Design review: an antibody Fv against the arsenite metallochaperone ArsD

This site on ArsD asks one antibody surface to solve two problems at once. Its helices and loops offer shallow oily patches built from proline, glycine, alanine, valine, isoleucine and leucine, and these reward close, greasy contact. Among them lie acidic side chains, an asparagine and exposed backbone, which need charge or hydrogen bonds in the right places. The target is the arsenite efflux transporter metallochaperone ArsD from Bacillaceae, a protein that passes arsenite to an efflux pump. The binder is an antibody Fv, with its heavy chain called HC and its light chain LC. All structures and outcomes here are computed, not measured: each variant is judged on a predicted model of the complex and the score given to its interface. Residues are numbered sequentially along each chain as shown, not by an antibody scheme.

Target, ArsD: MPKIEIFDPALCCSTGVCGPDVDPELTRFAKLHVELQRAGVDASRYNLSQEPGPFVENPEVGAIINEDLSLLPLTAIDGKVVKKGAYPTEAELMDWLQLDEGALRPKQPKNAINLL
Starting design, HC then LC: VH: EVQLVESGAEVKKPGASVKVSCKASGYTFTNKFLHWVRQAPGQRLEWMGWIVPHDGSTKYSQKFQDRVTITRDTSASTAYMELSSLRSEDTAIYYCARAELLESSSSGKYSMFALVYWGQGTLVTVSS VL: QSALTQPASVSGSPGQSITISCTGTSSDIGRTNYVSWFQQHPGKAPKLMLYDVSYRASGVSSRFSGSKSGNTASLTISGLQAEDEADYYCSSSTGPLTPVFGGGTKLTVL

Predicted structure:
């Protein structure tokens, strides 16, 4: 199974709720990232400010950010950059990772009335 | 040609603030890290922080984080460093510098961010 | 992170070779190759000479070379010339974007 790596910009809040406004794109991808891990995908996510090492260790990522930091976020599959400037869609993830339809959708709770 | 041109020398009293500018040209200002580094007379270089001009994100040295603010004006291709609560030991030359990820030979094309392009420096003198 | 240690001064005669040391710890110089060297003439900004321990920046003479052993990086200048008289600073980083500098070494050419 391929390894997927997400290279986040320095100002990124991985949850999408780190300021007065919710960032729907970050919230959307945060959920997909959880589902990738639940599906057993080798998935990693790095922030430029906190974890800059992976950005320099990948020559393709290094070249891209050296030219234009605004091209973050980047997505790499087995070390090769496949997307720039936006997070992957569910369809892209299923295609790149050879996943079955519905593999990244959270399952409905069997009983919706749980004690809070 | 990449150029970083800093504002002129300043004389300040203790307790005041100073704001040094760094105007960039010869490249797309928003696309590269800019760093601030200072040098007191006869002393070592000290890293103060960096900014990503595209989104305004910053990281500060622990020593300066309570007193430094790094900002930018993308329409002017200019970064700013503001240092508050000045003391006599803040007398120094303040440099802006642009980081570049440089080529390495064996494991890949790029391996290290280095401070390649420097402004001419801005002398800030703090005296009573 | 600990400060990097350099000798305060070194000297040499024209045509000789000299070496400037830069000693850190196992967590900076000992662990990474994120080592740079800067030359600074009086009244001028620092100029990058070497990066990644031993790689010369663009336009830097092959008389400048670098190496690392354990926690110590070294800058060697061969065929010493009068214009090499300057201050020399090493830097290292435990994170690739947050440099720490040495105290500097004044090189005198006699």
């Amino acid at each position: 199974m391929p390894k997927i790596e997400i290279f986040d910009p320095a100002l990124c809040c991985s949850t999408g709720v780190c300021g007065p406004d919710v960032d729907p794109e970050l919230t959307r991808f945060a959920k997909l990232h959880v589902e990738l891990q639940r599906a057993g995908v080798d998935a990693s996510r790095y922030n430029l400010s906190q974890e800059p090492g992976p950005f320099v260790e990948n020559p393709e990522v290094g070249a891209i950010i050296n030219e234009d930091l605004s091209l973050l976020p980047l997505t790499a599959i087995d070390g090769k950059v496949v997307k720039k400037g936006a997070y992957p869609t569910e369809a892209e993830l299923m295609d790149w990772l050879q996943l079955d339809e519905g593999a990244l959708r959270p399952k409905q709770p069997k009983n919706a009335i749980n004690l809070l | 040609e990449v150029q970083l041109v800093e504002s002129g020398a300043e004389v300040k009293k203790p307790g005041a603030s100073v704001k040094v500018s760094c105007k960039a040209s010869g490249y797309t200002f928003t696309n590269k890290f800019l760093h601030w580094v200072r040098q007191a007379p006869g002393q070592r270089l000290e890293w103060m922080g960096w900014i990503v001009p595209h989104d305004g994100s910053t990281k500060y040295s622990q020593k300066f984080q309570d007193r430094v603010t790094i900002t930018r004006d993308t329409s002017a291709s200019t970064a700013y460093m503001e240092l508050s609560s000045l003391r006599s030991e803040d007398t120094a030359i303040y440099y802006c510098a642009r980081a570049e990820l440089l080529e390495s030979s064996s494991s890949g094309k790029y391996s290290m961010f280095a401070l390649v392009y420097w402004g001419q420096g801005t002398l800030v003198t703090v005296s009573s | 992170q600990s400060a990097l240690t350099q000798p305060a001064s070194v000297s040499g005669s024209p045509g000789q070779s000299i070496t400037i040391s830069c000693t850190g710890t196992s967590s900076d110089i000992g662990r990474t190759n994120y080592v740079s060297w800067f030359q600074q003439h009086p009244g001028k900004a620092p100029k990058l000479m070497l990066y990644d321990v031993s790689y010369r920046a663009s336009g830097v003479s092959s008389r400048f070379s670098g190496s690392k052993s354990g926690n110590t990086a070294s800058l060697t200048i061969s065929g010493l010339q009068a214009e090499d008289e300057a201050d020399y600073y090493c830097s290292s980083s435990t994170g690739p974007l947050t440099p720490v500098f040495g105290g500097g070494t004044k090189l005198t050419v006699l």

In the starting model, CDR-H1 and CDR-H2 lie over target residues 48 to 50 and 66 to 70, with HC Trp50 also reaching target Ala10. CDR-H3 covers the helical patch around target Val56, Gly62 and Asn66, while LC Pro96 sits against target Pro52.

The first variant carries two HC swaps, S57A in CDR-H2 and F113R in CDR-H3. Ser57 packs against target Ala10, and Phe113 lightly touches target Ile65. Predicted affinity is far lower, and the working design stays as it is. The model finds no trustworthy placement for the variant, so no new contacts can be read. One likely factor is that arginine brings a charge to a spot where phenylalanine sat beside an oily isoleucine, though the two swaps are not separated.

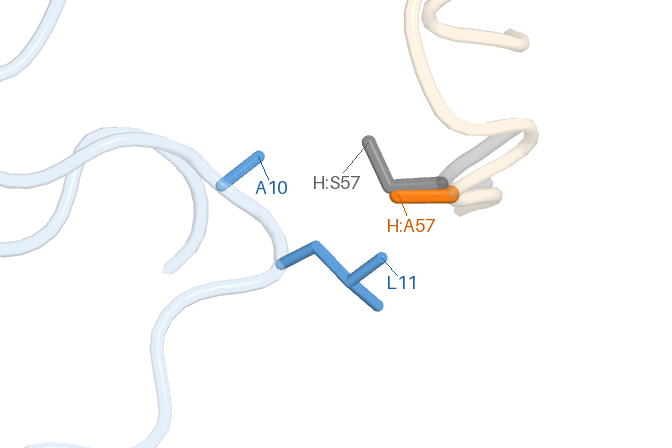
HC S57A near target Ala10 and Leu11, laid onto the earlier pose, with the old side chain in gray, the new one in orange and the target residues in blue. These views use one predicted model apiece and draw its polar contacts as dashes; the text counts only contacts that most of the models share.

The next variant changes two neighbors in CDR-H1, HC K32Y and HC F33I. The Lys32 side chain hydrogen-bonds to the backbone of target Asn66, and Phe33 packs on target Leu48 and Leu69. By the score this pair is far inferior, and it is not carried forward. Again the predicted pose is too uncertain to show what the new side chains do. Tyrosine lacks lysine's charge and long flexible chain, so it probably cannot replace the Asn66 contact in the same way; the share owed to F33I is unknown.

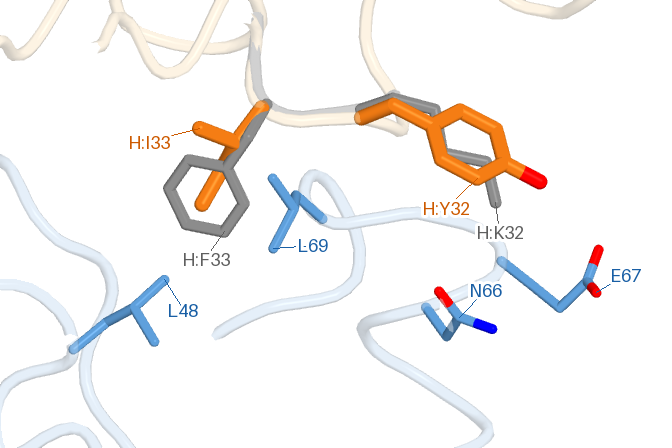
HC K32Y and F33I, laid onto the earlier pose, near target Leu48, Asn66, Glu67 and Leu69.

HC K32Y returns in a triple variant with HC D55K and HC F113Y. Lys32 still holds the backbone of target Asn66, Asp55 in CDR-H2 just reaches target Leu11, and Phe113 grazes target Ile65. The triple is a much poorer predicted binder than the working design, which remains in place. Its interface is not modelled with confidence either. Losing the lysine at position 32 is a plausible common thread with the previous variant, but each time it travels with other swaps, so the suspicion is unproven.

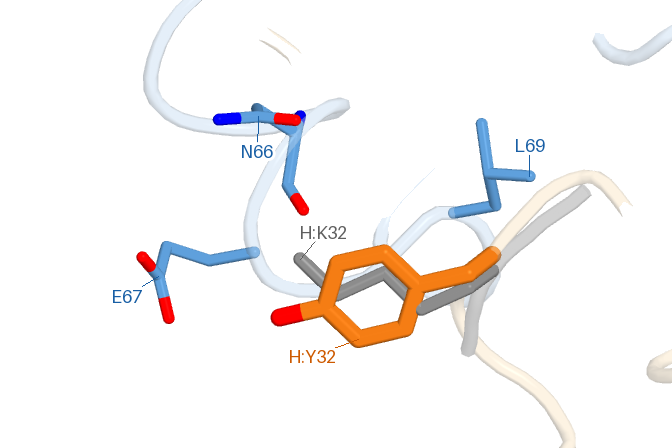
HC K32Y, laid onto the earlier pose, with target Asn66, Glu67 and Leu69.

Three more HC swaps come together: D55F, E100L and L101S. Asp55 makes only its slight contact with target Leu11, and Glu100 in CDR-H3 has a similarly light one with target Asn66. Leu101 does much more, packing on target Val56, Gly62 and Asn66 while its backbone hydrogen-bonds to Asn66. Predicted affinity drops by a large margin, and the variant is set aside. No reliable new contacts emerge. Serine is smaller and more polar than leucine, so weaker greasy packing at position 101 is a reasonable suspect, without clearing the other two swaps.

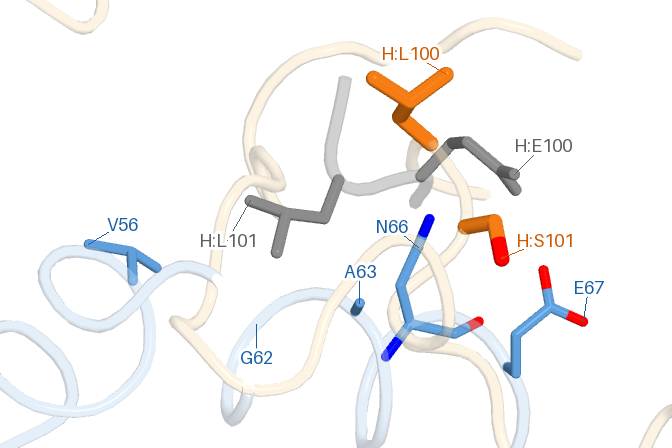
HC E100L and L101S, laid onto the earlier pose, with target Val56, Gly62, Ala63, Asn66 and Glu67.

Next come HC N31K in CDR-H1 and HC V52I in CDR-H2. Asn31 packs on target Asp68 and shares a backbone-to-backbone hydrogen bond with target Leu69; Val52 has no steady contact with the target. This variant is superior by the score, and both swaps enter the working design. Lys31 keeps the old contacts and adds a salt bridge to Asp68, while Ile52 now packs on Leu69. Opposite charges attract, and isoleucine offers more oily surface than valine, so both swaps may help, but the gain belongs to the pair. Elsewhere HC Glu100 gains a hydrogen bond to target Asn66, and HC Tyr110 loses its packing on target Ala63.

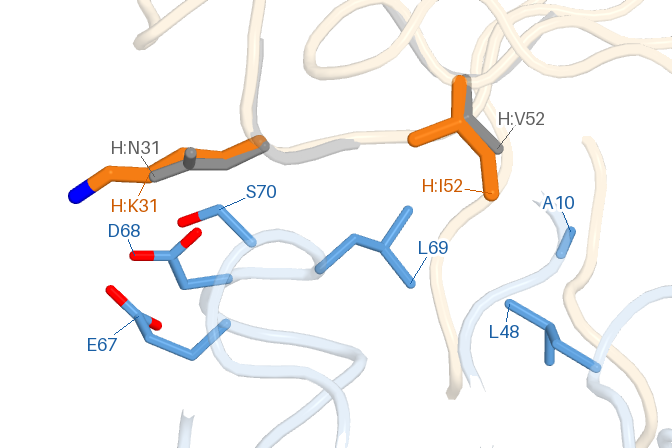
HC N31K and V52I with target Ala10, Leu48, Glu67, Asp68, Leu69 and Ser70.

On this new base, a variant combines HC F33Y, HC S57R and HC Y110Q. Phe33 packs on target Leu48 and Leu69, Ser57 now only brushes target Ala10, and Tyr110 in CDR-H3 has no steady contact. The result is a far poorer predicted binder, and the working design does not change. The model cannot place the interface with confidence. Tyrosine adds a polar hydroxyl where phenylalanine lay against two leucines, and arginine brings bulk and charge near a small alanine; either could contribute, and the contacts do not say which.

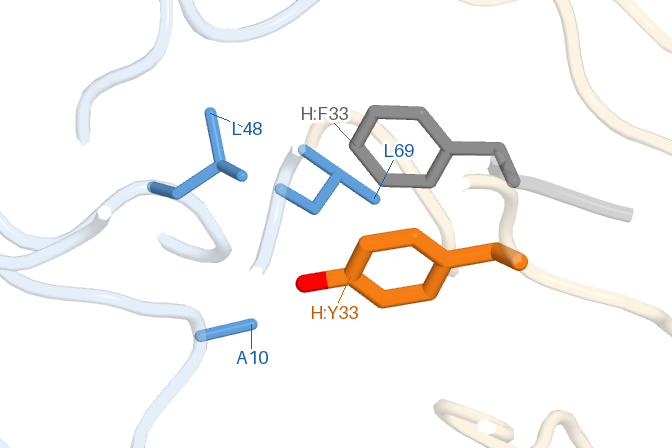
HC F33Y with target Ala10, Leu48 and Leu69.

The following variant pairs HC F113H with LC Y34F. Phe113 now packs on target Val56 and Ile65, while LC Tyr34 in CDR-L1 lightly touches target Gly53 and Val56. Predicted affinity is much lower, so neither swap is kept. No dependable pose shows where the histidine goes. It is more polar than phenylalanine and so probably suits these two oily partners less well, although the loss of the LC hydroxyl is not ruled out.

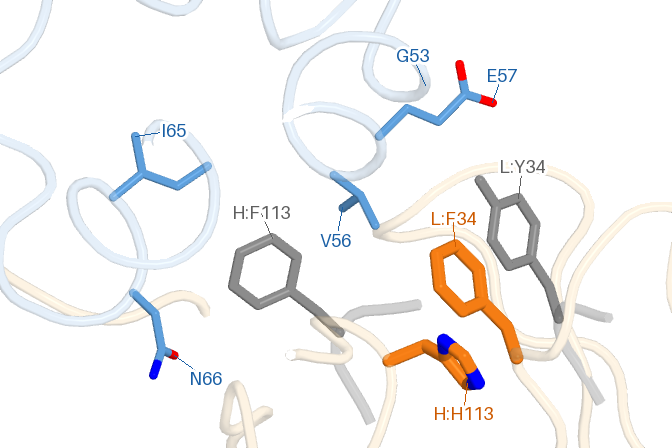
HC F113H and LC Y34F with target Gly53, Val56, Glu57, Ile65 and Asn66.

Then HC D55N, HC E100N and LC Y34K are tried together. Asp55 skims target Pro9, Glu100 hydrogen-bonds to target Asn66, and LC Tyr34 makes its light contacts with Gly53 and Val56. The trio is far inferior by the score and is dropped. Here the new contacts can be read: Asn55 touches Pro9 and Ala10 lightly, but Asn100 and LC Lys34 hold nothing steadily. HC Leu101 and Tyr110 gain packing on the helix, yet HC Ile52 loses Leu69, HC Lys59 loses its hydrogen bond to the backbone of target Ser49, and LC Pro96 loses Gly53. The spread of lost contacts probably outweighs the gains, with no single swap to blame.

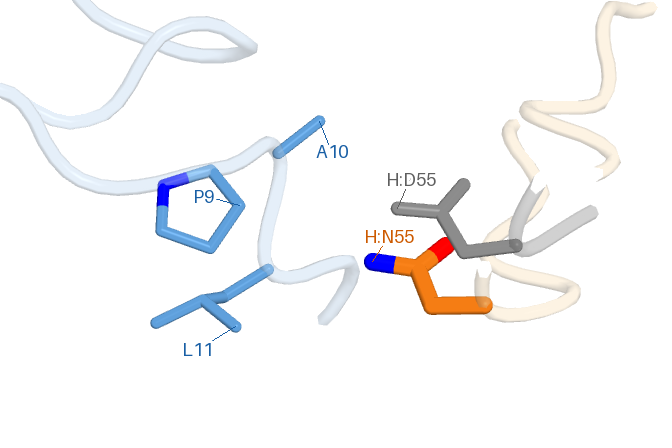
HC D55N with target Pro9, Ala10 and Leu11.

Another triple brings HC D55S, HC S111L and LC P96N. Asp55 and Ser111 make only slight contacts, with target Pro9 and Val56 respectively. LC Pro96 in CDR-L3 is more engaged, packing on target Pro52, Gly53 and Val56. The variant is predicted to bind far more weakly, and the working design stands. Its pose is too uncertain to reveal replacement contacts. Asparagine is polar where proline offers a compact oily face, which may hurt at position 96, but the other swaps share the doubt.

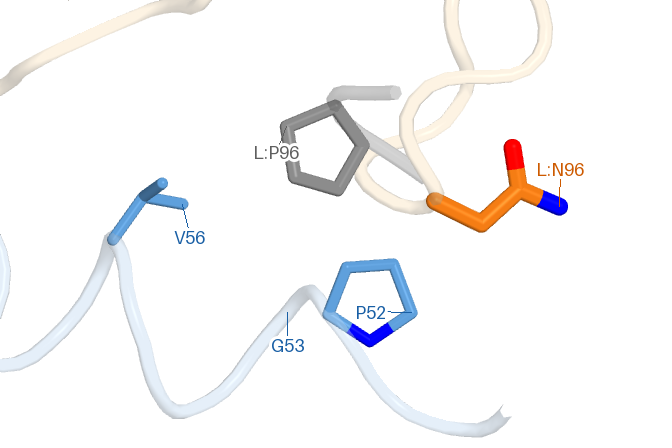
LC P96N, laid onto the earlier pose, with target Pro52, Gly53 and Val56.

HC L101V and LC L97F come next. Leu101 packs on target Val56, Gly62 and Asn66 and holds Asn66 through its backbone; LC Leu97 in CDR-L3 packs on target Leu48 and Pro52. Predicted affinity is far lower, and both original leucines stay. With no confident model, the new fit is unknown. Both swaps keep an oily side chain but change its size, so fit rather than greasiness alone may be the issue.

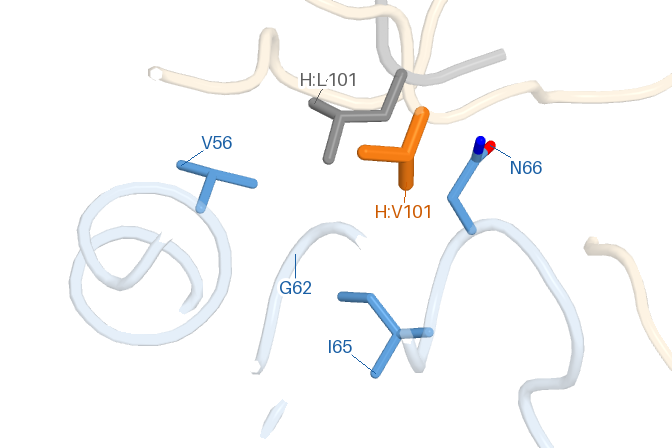
HC L101V with target Val56, Gly62, Ile65 and Asn66.

HC E100D is then joined by LC R31A and LC P99I. Glu100 hydrogen-bonds to target Asn66, while neither LC residue has steady contact with the target. This is a better predicted binder, and all three swaps are carried forward. Asp100 only grazes Asn66, and the LC residues still touch nothing steadily. HC Leu101 gains target Ile65 and HC Tyr110 gains Gly62 and Ala63, while HC Phe113 gives up Val56 and Ile65 and LC Pro96 gives up Gly53. The contacts shift both ways and do not explain the improvement; the shorter acid is at least tolerated in this combination.

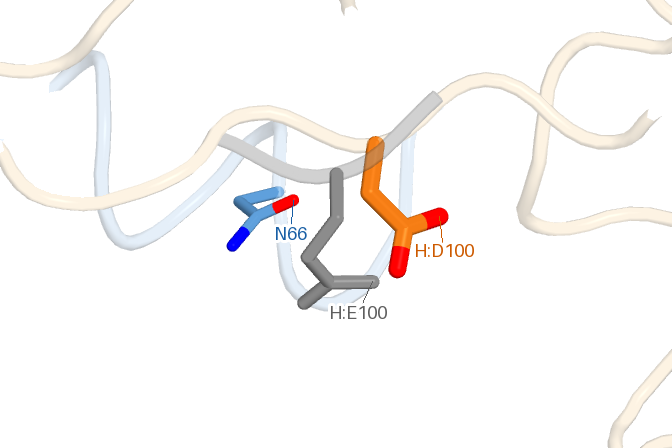
HC E100D beside target Asn66.

The next pair is HC F113L and LC P96S. Phe113 now has only light contacts with target Leu48, Ile65 and Leu69, and LC Pro96 packs on target Gln50 and Pro52. The variant is inferior by the score, though not drastically so, and the working design is kept. Leu113 finds no steady partner, and LC Ser96 merely touches Ser49, Gln50 and Pro52. HC Leu101 also loses Val56 and Gly62. The smaller side chains probably fill the surface less well, but the two swaps cannot be ranked against each other.

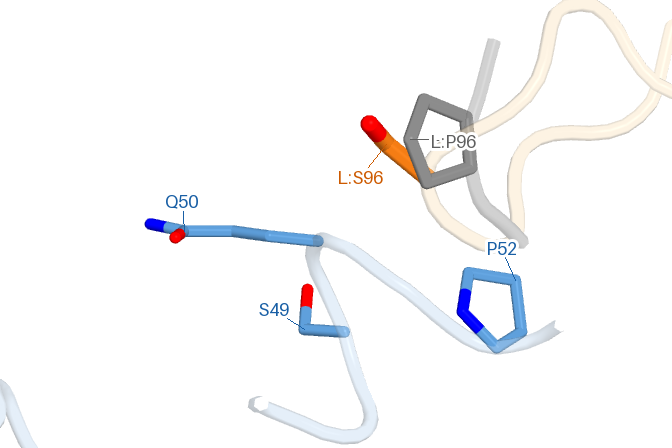
LC P96S with target Ser49, Gln50 and Pro52.

HC F33M and LC T98V follow. Phe33 packs on target Leu48 and Leu69; LC Thr98 makes no steady contact. Predicted affinity is higher, and both swaps join the working design. Met33 touches only Leu69, and lightly, while LC Val98 still has no steady contact. LC Leu97 gains target Ser49, but the salt bridge between HC Lys31 and target Asp68 disappears, as does the packing of LC Pro96 on Pro52. On contacts alone this looks like a loss, so the reason for the gain stays open.

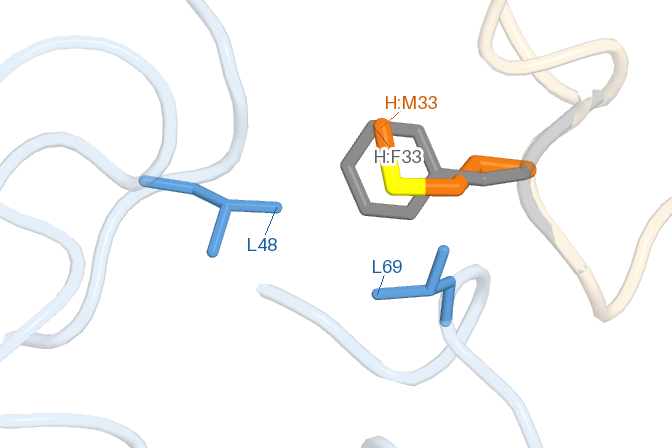
HC F33M with target Leu48 and Leu69.

Three CDR-H3 swaps now arrive at once: HC L101P, HC Y110H and HC F113Y. Leu101 packs on target Val56, Gly62, Ile65 and Asn66, with its backbone bonded to Asn66. Tyr110 packs on Gly62 and Ala63 and shares a backbone-to-backbone hydrogen bond with Val56, and Phe113 packs on Leu48. The triple is far inferior by the score and goes no further. Pro101 keeps only Asn66 packing, His110 packs on Val56, Gly62 and Asn66, and Tyr113 barely meets Pro52. Both backbone hydrogen bonds are gone. Proline restricts the backbone, which may disturb the loop, though three simultaneous changes leave the cause shared.

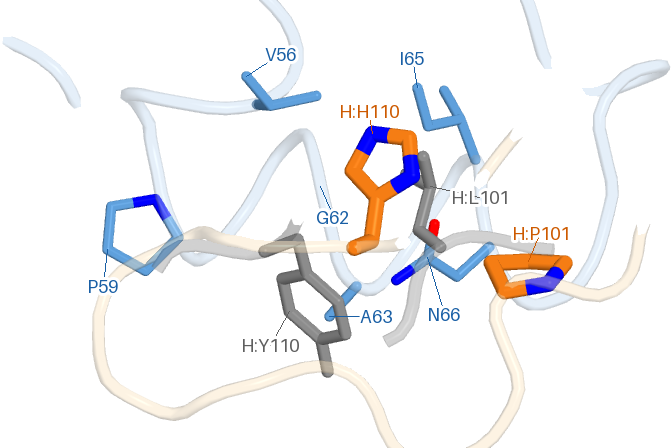
HC L101P and Y110H with target Val56, Pro59, Gly62, Ala63, Ile65 and Asn66.

A further variant pairs HC E103K in CDR-H3 with LC D28N in CDR-L1. Neither old residue has steady contact with the target. The score is essentially unchanged, and the working design stays as it is. The new side chains also reach nothing steadily, which fits the flat result. The model does lose the HC Lys59 bond to the Ser49 backbone and the Tyr110 backbone bond to Val56, without a clear penalty.

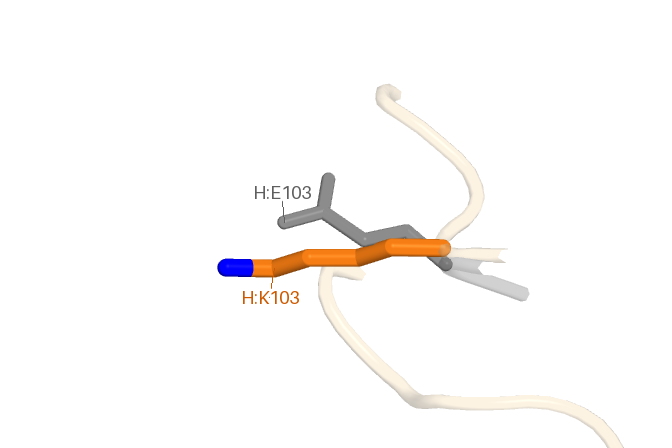
HC E103K, with no target residue close enough to be drawn.

The best design is therefore the one reached with HC F33M and LC T98V, which also carries HC N31K, V52I and E100D and LC R31A and P99I. It is predicted to bind far better than the starting design.

Final design, HC then LC: VH: EVQLVESGAEVKKPGASVKVSCKASGYTFTKKMLHWVRQAPGQRLEWMGWIIPHDGSTKYSQKFQDRVTITRDTSASTAYMELSSLRSEDTAIYYCARADLLESSSSGKYSMFALVYWGQGTLVTVSS VL: QSALTQPASVSGSPGQSITISCTGTSSDIGATNYVSWFQQHPGKAPKLMLYDVSYRASGVSSRFSGSKSGNTASLTISGLQAEDEADYYCSSSTGPLVIVFGGGTKLTVL

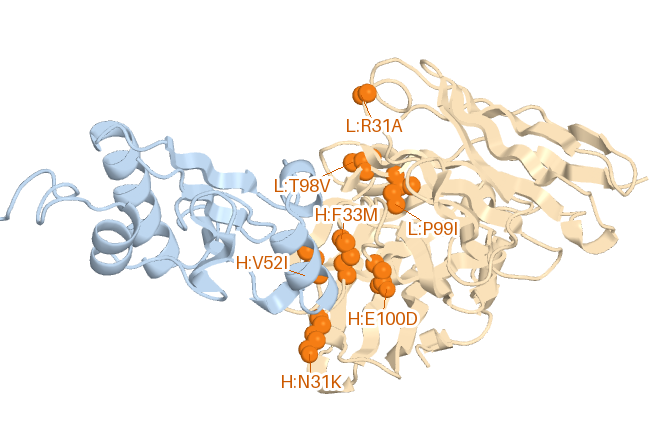
The whole final complex, with the target in pale blue, the binder in pale orange and the side chains that differ from the start as orange spheres.

Taken together, the predictions favor a binder that places oily side chains on the helical patch and uses polar ones sparingly at its edges. HC Leu101 is the center: it packs on Val56, Gly62, Ile65 and Asn66, and serine, valine and proline there all appear only in losing variants. HC Tyr110 covers Gly62 and Ala63, and Met112 reaches Pro52 and Val56. At HC 113, the predictions favor keeping phenylalanine, since arginine, tyrosine, histidine and leucine all come with losses, always in company. LC Leu97 packs on Leu48, Ser49 and Pro52 and is worth keeping. LC Pro96 is also the safer choice over asparagine or serine, even though its own packing comes and goes.

Around this core, lysine suits HC 31, beside Asp68, and HC 32 and 59, whose side chains bond to the backbones of Asn66 and Ser49. HC Lys109 forms a salt bridge with Glu57 in the final model. Methionine is accepted at HC 33, and aspartate at HC 100, each within a winning combination. The main things to avoid are replacing HC Lys32 with tyrosine, trimming or stiffening HC 101, and putting polar or charged groups at HC 113. None of these warnings comes from a swap tested alone, so single swaps at these positions would teach the most next.